Student: How does the starting antibody Fv sit on its target, a response regulator transcription factor from Paenibacillus?

Target: MKPNAKQEYNLTLREHQVLNLLVEGFNHREIANTLSISCHTSREYIARIYSKLHVSNRVQCVIKAIKINSENR

Starting design: VH: EVKLQESGGGLVQPGGSMKLSCVASGFTFSNAAMSWVRQSPEKGLEWVAEINPFKYGSATHYAESVKGKFIISRDDSKSRLYLQMNSLRAEDTGIYYCVLIILRPPPKEYWGQGTSVTVSS VL: DIQLTQSPAFMAASPGEKVTITCSVSSSSIGDDVHWYQQKSETSPKPWIYGASNLASGVPVRFSGSGSGTSYSLTISSMEAEDAATYYCQQYYYDTVTFGGGTKLEIK

The predicted pose of the binder on its target:
Amino acid sequence: MKPNAKQEYNLTLREHQVLNLLVEGFNHREIANTLSISCHTSREYIARIYSKLHVSNRVQCVIKAIKINSENR
Amino acid sequence: EVKLQESGGGLVQPGGSMKLSCVASGFTFSNAAMSWVRQSPEKGLEWVAEINPFKYGSATHYAESVKGKFIISRDDSKSRLYLQMNSLRAEDTGIYYCVLIILRPPPKEYWGQGTSVTVSS
Amino acid sequence: DIQLTQSPAFMAASPGEKVTITCSVSSSSIGDDVHWYQQKSETSPKPWIYGASNLASGVPVRFSGSGSGTSYSLTISSMEAEDAATYYCQQYYYDTVTFGGGTKLEIK
Repeated sequence: MKPNAKQEYNLTLREHQVLNLLVEGFNHREIANTLSISCHTSREYIARIYSKLHVSNRVQCVIKAIKINSENR
Repeated sequence: EVKLQESGGGLVQPGGSMKLSCVASGFTFSNAAMSWVRQSPEKGLEWVAEINPFKYGSATHYAESVKGKFIISRDDSKSRLYLQMNSLRAEDTGIYYCVLIILRPPPKEYWGQGTSVTVSS
Repeated sequence: DIQLTQSPAFMAASPGEKVTITCSVSSSSIGDDVHWYQQKSETSPKPWIYGASNLASGVPVRFSGSGSGTSYSLTISSMEAEDAATYYCQQYYYDTVTFGGGTKLEIK
């Protein structure tokens, strides 16, 4: 069943926590500080999110995250 | 305050099925991510499955050991999380914890007290 | 098939003694997203340290977390009786979550 094409991105719970920080305007260093992880690990999470959302930069990522949220309203 | 209460555990024969339930209160359930974690003396803590909030499509992920056997699901209208467990074997014996996960910063987790599952002939 | 190796599996410490528990993780790329849980007998695990070094709410300041690369530690600067518990590390790895085998810490 499904009105479900928009739901196929399959982010993990941790990836969603990182995505929420991206949407709030945090950069990778601020994400690293907030989650107490290295900047390298923060960038790896961001890269995984970009791959799963099929985006290549932060602006595209945030726009897509907002669209996903509004389509599930 | 967030409260979680698991139920549905008990004794089951190998090959049998069982459905666990977890009722949550003190948080808007539809915003929460949820998971199941089990614990046995032999293996310690073992993550079982997770399910995202409805607004993220209720996406699920499973541990390899339970993929194809267990089904996590949620009913947001009743603030309930479920775990359907099929084809149970002795190694599925343990205490099953319901876990509620806050996805927005600051991250927080809440754990229930667990429900006991024993798979034995 | 990720393996988190905790050591020691068991230890005892006297009051006031410094305690260090270690967790070896499989990869440094996402591996420093390591979390610690405390579990006392007959209770559910409690989040204790999230990320490599952030104490969860209510955790005494004598606890700290540290590490880099593939090696992470939970340290108690001065052991107290209420610190006797089992401690688990946890790592996020791709689409799964993995726990270490646990370290049972007792008071002498």

Tutor: It has no reliably placed binding pose. All structures and binding outcomes here are computed predictions, not measurements. Numbering is sequential along each chain; H: and L: mark the antibody's heavy and light chains, and unprefixed residues are the target's. Each variant is built on and compared with the reference, the best design so far.

Student: What comes of H:p.Asn52Tyr in CDR-H2 with L:p.Asp33Tyr in CDR-L1?

Tutor: This variant is a poorer predicted binder. Its placement is as uncertain as the start's, so contacts cannot explain why.

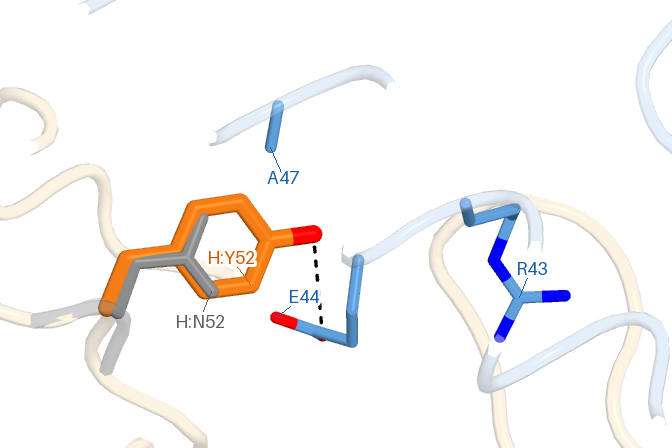
H:p.Asn52Tyr near Arg43, Glu44 and Ala47, with the old side chain overlaid in gray, the new one in orange and target residues in blue. Dashes in these pictures mark polar contacts in a single prediction; a bond that most other predictions lack is treated as absent in the text.

Student: And L:p.Gly51His, in CDR-L2?

Tutor: That too is a poorer predicted binder. Histidine adds bulk and restricts the backbone, but without a dependable pose the cause is unknown.

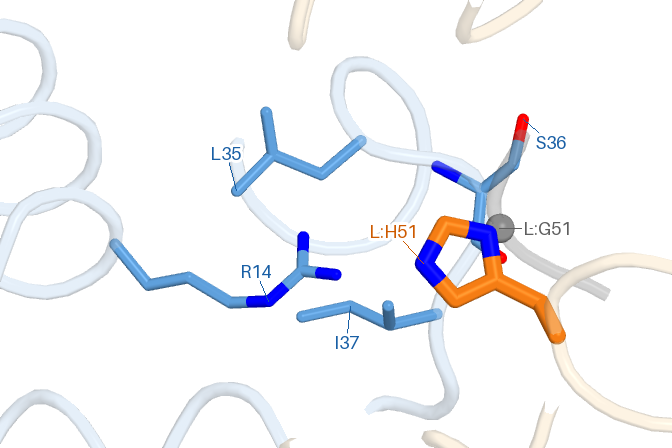
L:p.Gly51His with Arg14, Leu35, Ser36 and Ile37.

Student: What about H:p.Lys55Asn in CDR-H2 with L:p.Tyr92Phe in CDR-L3?

Tutor: The pair makes a better predicted binder, and a defined pose emerges. H:Asn55 hydrogen-bonds to the backbone of Ile68, a job suited to a short amide, while L:Phe92 rests against Arg14. Either could be responsible, and both enter the reference.

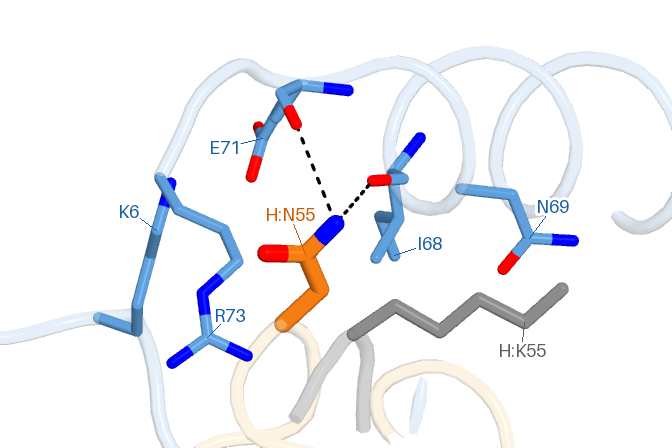
H:p.Lys55Asn, old binder overlaid on the new pose, near Ile68, Asn69 and Glu71.

Student: How does H:p.Ile101Trp in CDR-H3 fare with L:p.Ala56Phe in CDR-L2?

Tutor: It is a poorer predicted binder, and the pose becomes uncertain. H:Ile101 lies against Gln17 in the reference, where tryptophan may be too large. L:Ala56 has no consistent target contact, but its substitution could still matter.

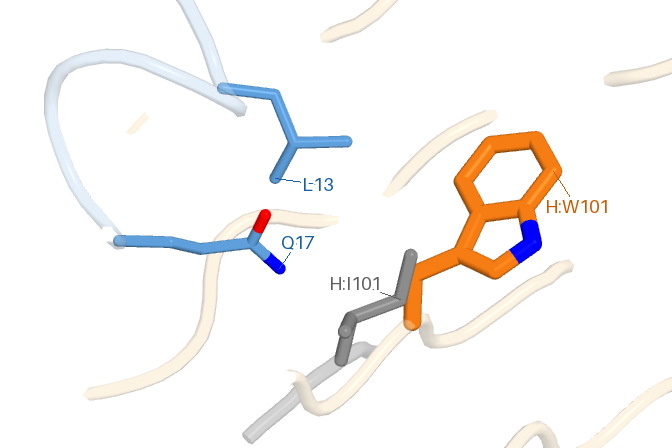
H:p.Ile101Trp with Leu13 and Gln17.

Student: Suppose we combine H:p.Pro53Asn in CDR-H2, L:p.Tyr50Trp in the framework and L:p.Ser53Gly in CDR-L2.

Tutor: We get a far better predicted binder, and all three carry forward. Their own contacts explain little: H:Asn53 only grazes His16, which the proline lay against; L:Trp50 brushes Thr34 instead of Leu35 and Ser36; and L:Gly53 loses a faint touch on Ser36.

Nearby, H:Asn52 trades its hydrogen bond to the Leu11 backbone for one to His16 and settles against Leu13. H:Ile101 moves from Gln17 to Leu13, and H:Leu103 leaves Leu21. Better burial of hydrophobic Leu13 may be the gain, though no single substitution can be credited.

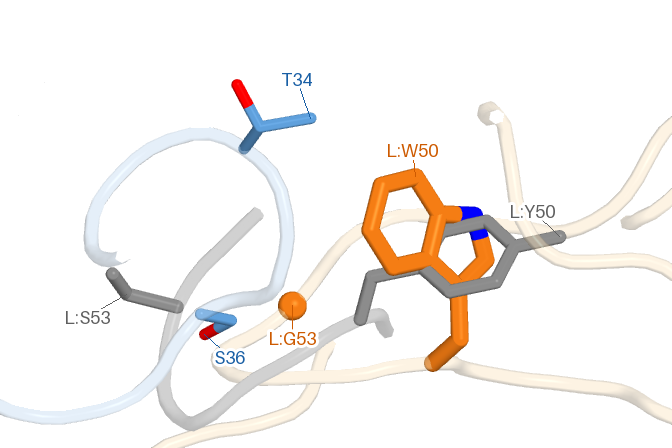
L:p.Tyr50Trp and L:p.Ser53Gly with Thr34 and Ser36.

Student: What happens with H:p.Gly57Ser in CDR-H2, plus L:p.Gly51Val and L:p.Phe92Ile?

Tutor: The result is a far poorer predicted binder with no trustworthy pose. In the reference, H:Gly57 skims Lys6, L:Gly51 skims Ser36 and L:Phe92 meets Arg14. The glycines may permit tight turns or close approach, but the three effects cannot be separated.

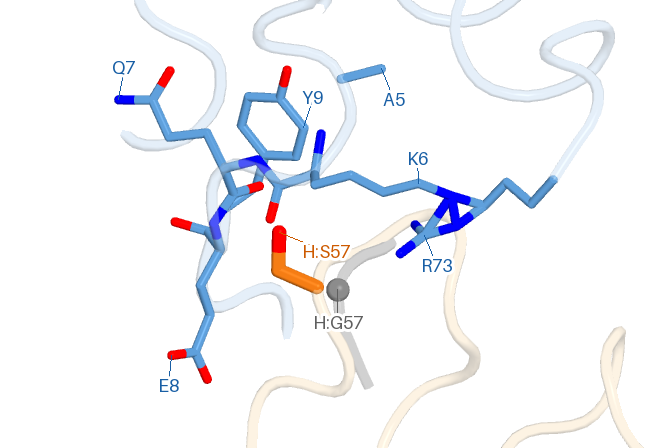
H:p.Gly57Ser, overlaid on the earlier pose, near Lys6, Gln7 and Glu8.

Student: And H:p.Leu103Tyr alone, in CDR-H3?

Tutor: It yields a far poorer predicted binder. Leucine nestles against Leu13, His16 and Gln17, with its backbone hydrogen-bonded to Asn20. Tyrosine contacts His16, Gln17 and Asn20 and hydrogen-bonds to His16, but gives up Leu13 and the backbone bond. A compact hydrophobic side chain seems to fit better.

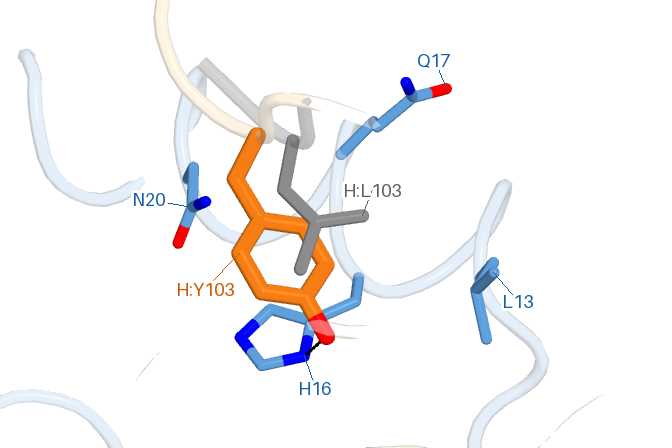
H:p.Leu103Tyr with Leu13, His16, Gln17 and Asn20.

Student: What does H:p.Tyr56Lys do in CDR-H2?

Tutor: It makes a far poorer predicted binder whose placement is unresolved. The tyrosine sits among Leu11, His16, Leu19, Ile68 and Asn69, hydrogen-bonding to Asn69. A flexible, charged lysine is probably a bad match for that largely hydrophobic pocket.

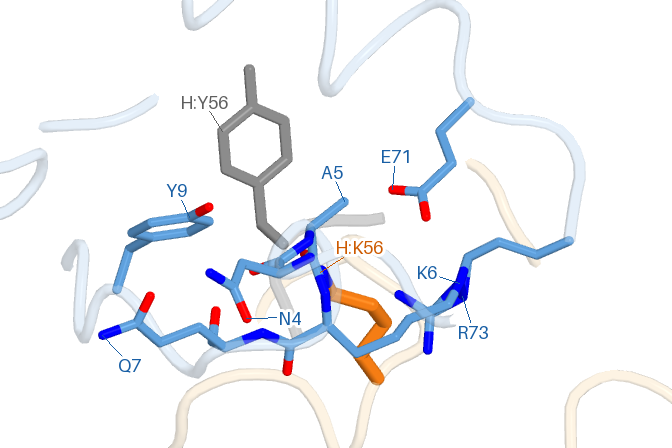
H:p.Tyr56Lys, overlaid on the earlier pose, near Lys6, Tyr9 and Glu71.

Student: How about H:p.Asn55Tyr with H:p.Leu103Asn?

Tutor: Together they give a far poorer predicted binder, without a settled pose. The reference's H:Asn55 bonds to the backbones of Ile68 and Asn69, and H:Leu103 covers Leu13. Tyrosine may be too long for the first role and asparagine too polar for the second; either could explain the drop.

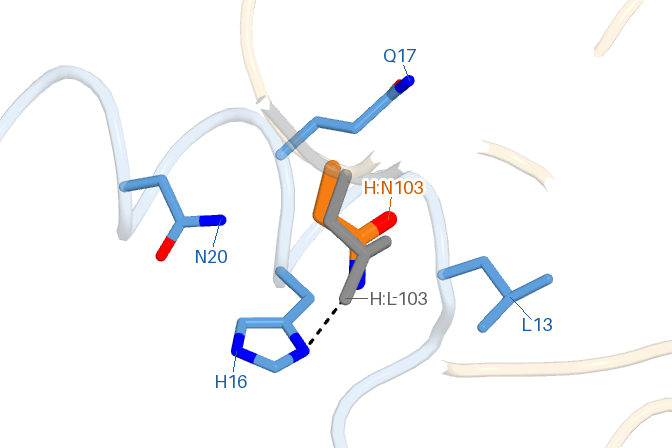
H:p.Leu103Asn with Leu13, His16, Gln17 and Asn20.

Student: And H:p.Asn55Tyr with H:p.Glu50Pro in CDR-H2 and L:p.Gly31Tyr in CDR-L1?

Tutor: This is also a far poorer predicted binder. H:Pro50 still touches Leu13 but cannot make glutamate's hydrogen bond to its backbone. H:Tyr55 bonds to Asn72 instead of Ile68 and Asn69. L:Tyr31 forms a backbone hydrogen bond to Thr41, where glycine merely brushed Ser38 and Thr41.

H:Asn52 and H:Tyr56 gain bonds to the backbone at Leu11 and Asn10, respectively, but H:Ala33 and H:Asn52 leave Leu13, and H:His61 leaves Asn10. The new bonds apparently cannot offset the looser hold around Leu13.

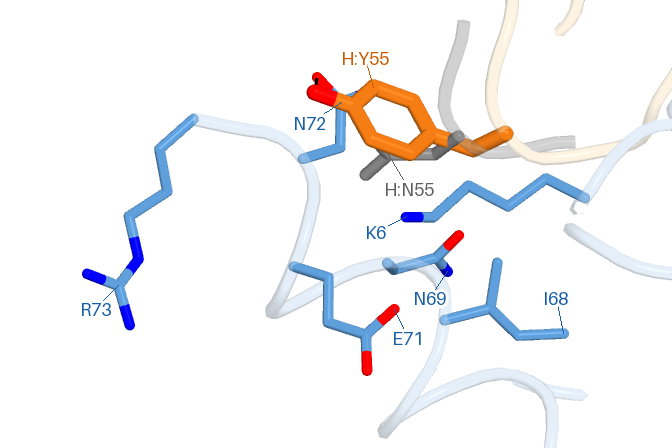
H:p.Asn55Tyr with Ile68, Asn69 and Asn72.

Student: What is the effect of L:p.Asp95Thr, in CDR-L3?

Tutor: A far poorer predicted binder results, with no clear pose. The aspartate forms salt bridges with Arg48 and Lys52, despite lying near the like-charged Glu15. Neutral threonine removes both attraction and repulsion, so the attraction presumably matters more.

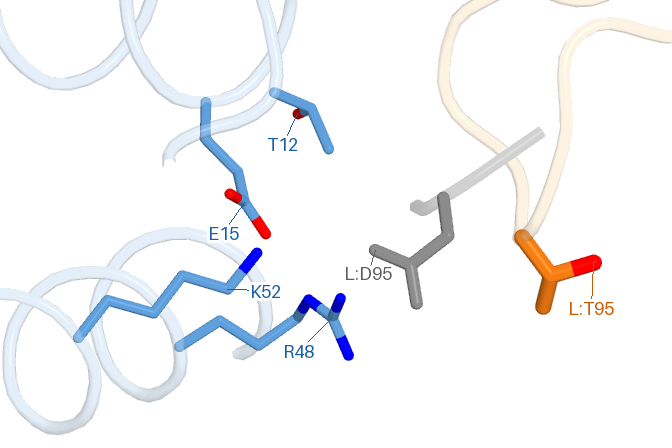
L:p.Asp95Thr, overlaid on the earlier pose, with Glu15, Arg48 and Lys52.

Student: What about H:p.Pro107Leu, in CDR-H3?

Tutor: It is a better predicted binder and becomes the reference. Proline only just reaches Leu35, whereas leucine lies against Gln17, and H:Arg104 gains contact with Asn20. The longer side chain, or a freer backbone, may help the loop settle along that helix.

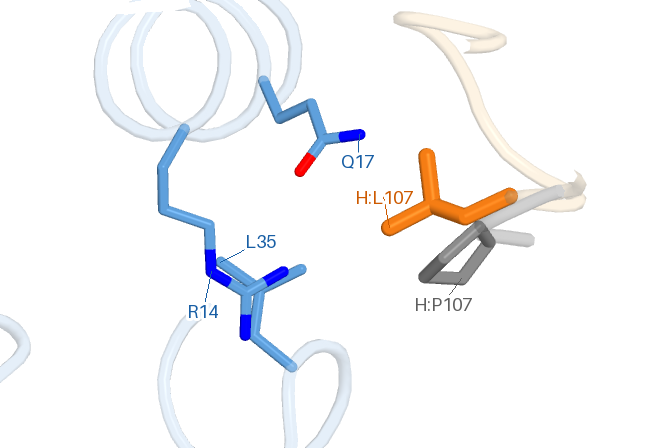
H:p.Pro107Leu with Arg14, Gln17 and Leu35.

Student: And H:p.Leu107Trp with L:p.Phe92Leu?

Tutor: That is a comparable predicted binder, so the reference stays. Tryptophan keeps Gln17 and adds Leu21, Thr34 and Leu35. L:Leu92 still meets Arg14, which gains a salt bridge from L:Asp32. However, H:Phe54 leaves Asn72, H:Ile101 leaves Leu13, and H:Ile102 loses its backbone bond to Gln17. The gains and losses may cancel.

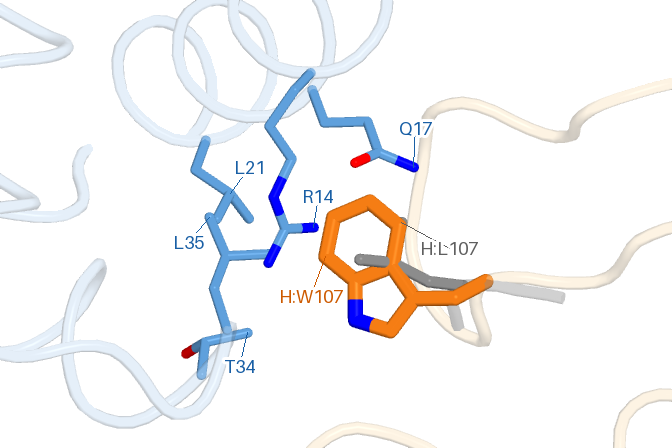
H:p.Leu107Trp with Gln17, Leu21, Thr34 and Leu35.

Student: How does H:p.Tyr56Phe compare?

Tutor: It comes out as a poorer predicted binder. The ring keeps Leu11, His16, Leu19 and Ile68 but loses Asn69, including the hydrogen bond. H:Asn55 gains contact with Asn72 and L:Asp95 regains a salt bridge with Lys52, evidently without compensating. Alongside the lysine result, this suggests that the ring secures the pose and the hydroxyl adds to it.

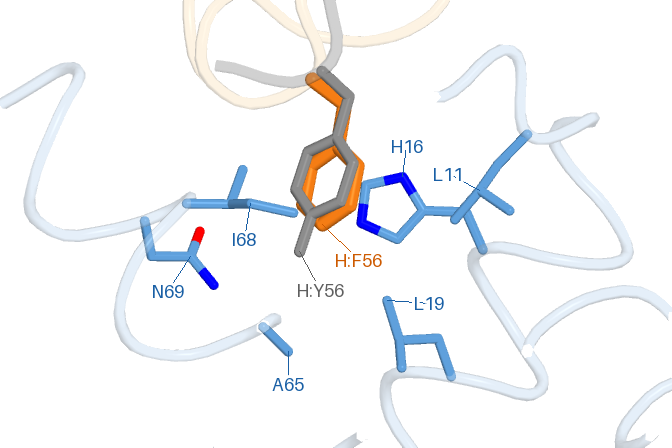
H:p.Tyr56Phe with Leu11, His16, Leu19, Ile68 and Asn69.

Student: What of H:p.Phe54His in CDR-H2, with L:p.Asp33Leu and L:p.Phe92Ile?

Tutor: The trio gives a poorer predicted binder. H:His54 loses phenylalanine's contact with Asn72. L:Leu33 preserves the contact and backbone-to-backbone bond with Ser36, L:Ile92 still meets Arg14, and H:Leu107 adds Leu35. Losing Asn72 may contribute, but the comparable variant with H:Trp107 lost it too, so the contacts leave the cause open.

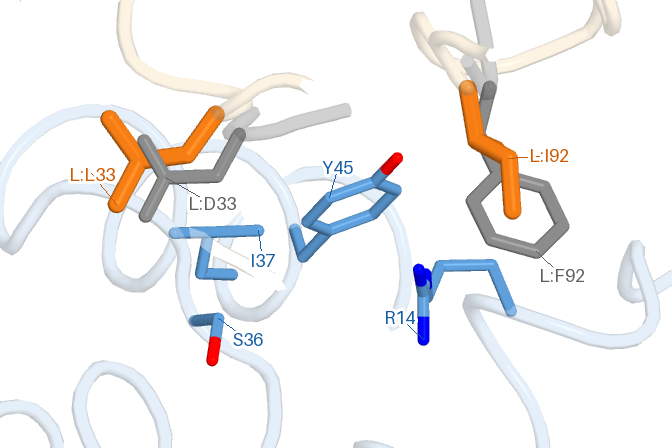
L:p.Asp33Leu and L:p.Phe92Ile with Arg14, Ser36, Ile37 and Tyr45.

Student: Which design is best overall?

Tutor: The one carrying H:p.Pro53Asn, H:p.Lys55Asn, H:p.Pro107Leu, L:p.Tyr50Trp, L:p.Ser53Gly and L:p.Tyr92Phe. It is a far better predicted binder than the start, with a confidently modelled interface.

Final design: VH: EVKLQESGGGLVQPGGSMKLSCVASGFTFSNAAMSWVRQSPEKGLEWVAEINNFNYGSATHYAESVKGKFIISRDDSKSRLYLQMNSLRAEDTGIYYCVLIILRPPLKEYWGQGTSVTVSS VL: DIQLTQSPAFMAASPGEKVTITCSVSSSSIGDDVHWYQQKSETSPKPWIWGAGNLASGVPVRFSGSGSGTSYSLTISSMEAEDAATYYCQQFYYDTVTFGGGTKLEIK

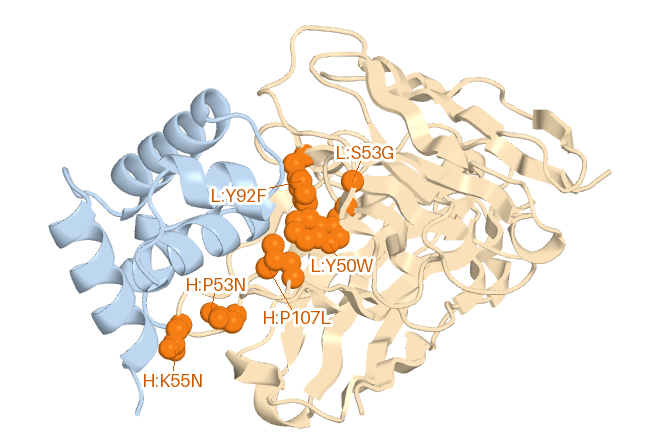
The final complex, with the target pale blue, the binder pale orange and side chains that differ from the start as orange spheres.

Student: So what does this target want from a binder?

Tutor: The predictions favor a heavy-chain grip on the helical stretch from Leu13 to Glu24 and the pocket beside it. Single substitutions give the clearest lessons: tyrosine at H:56, its ring among Leu11, His16, Leu19 and Ile68 and its hydroxyl at Asn69; compact, hydrophobic leucine at H:103 against Leu13; a negative charge at L:95 facing Arg48; and leucine over proline at H:107, beside Gln17.

Evidence from combined substitutions is less certain. It favors H:Glu50, H:Asn52 and H:Ile101 around Leu13, and a short amide at H:55 for the backbones of Ile68 and Asn69. In the final model, L:Trp50 covers Thr34 and Leu35, L:Phe92 meets Arg14, and H:Arg104 pairs with Glu24.

The predictions argue against lysine or phenylalanine at H:56, tyrosine at H:103 and removing the charge at L:95. They also suggest caution about replacing L:Gly51 or putting tyrosine at H:55. Added bulk or a new hydrogen bond seems to offer little when it displaces existing contacts, especially around Leu13.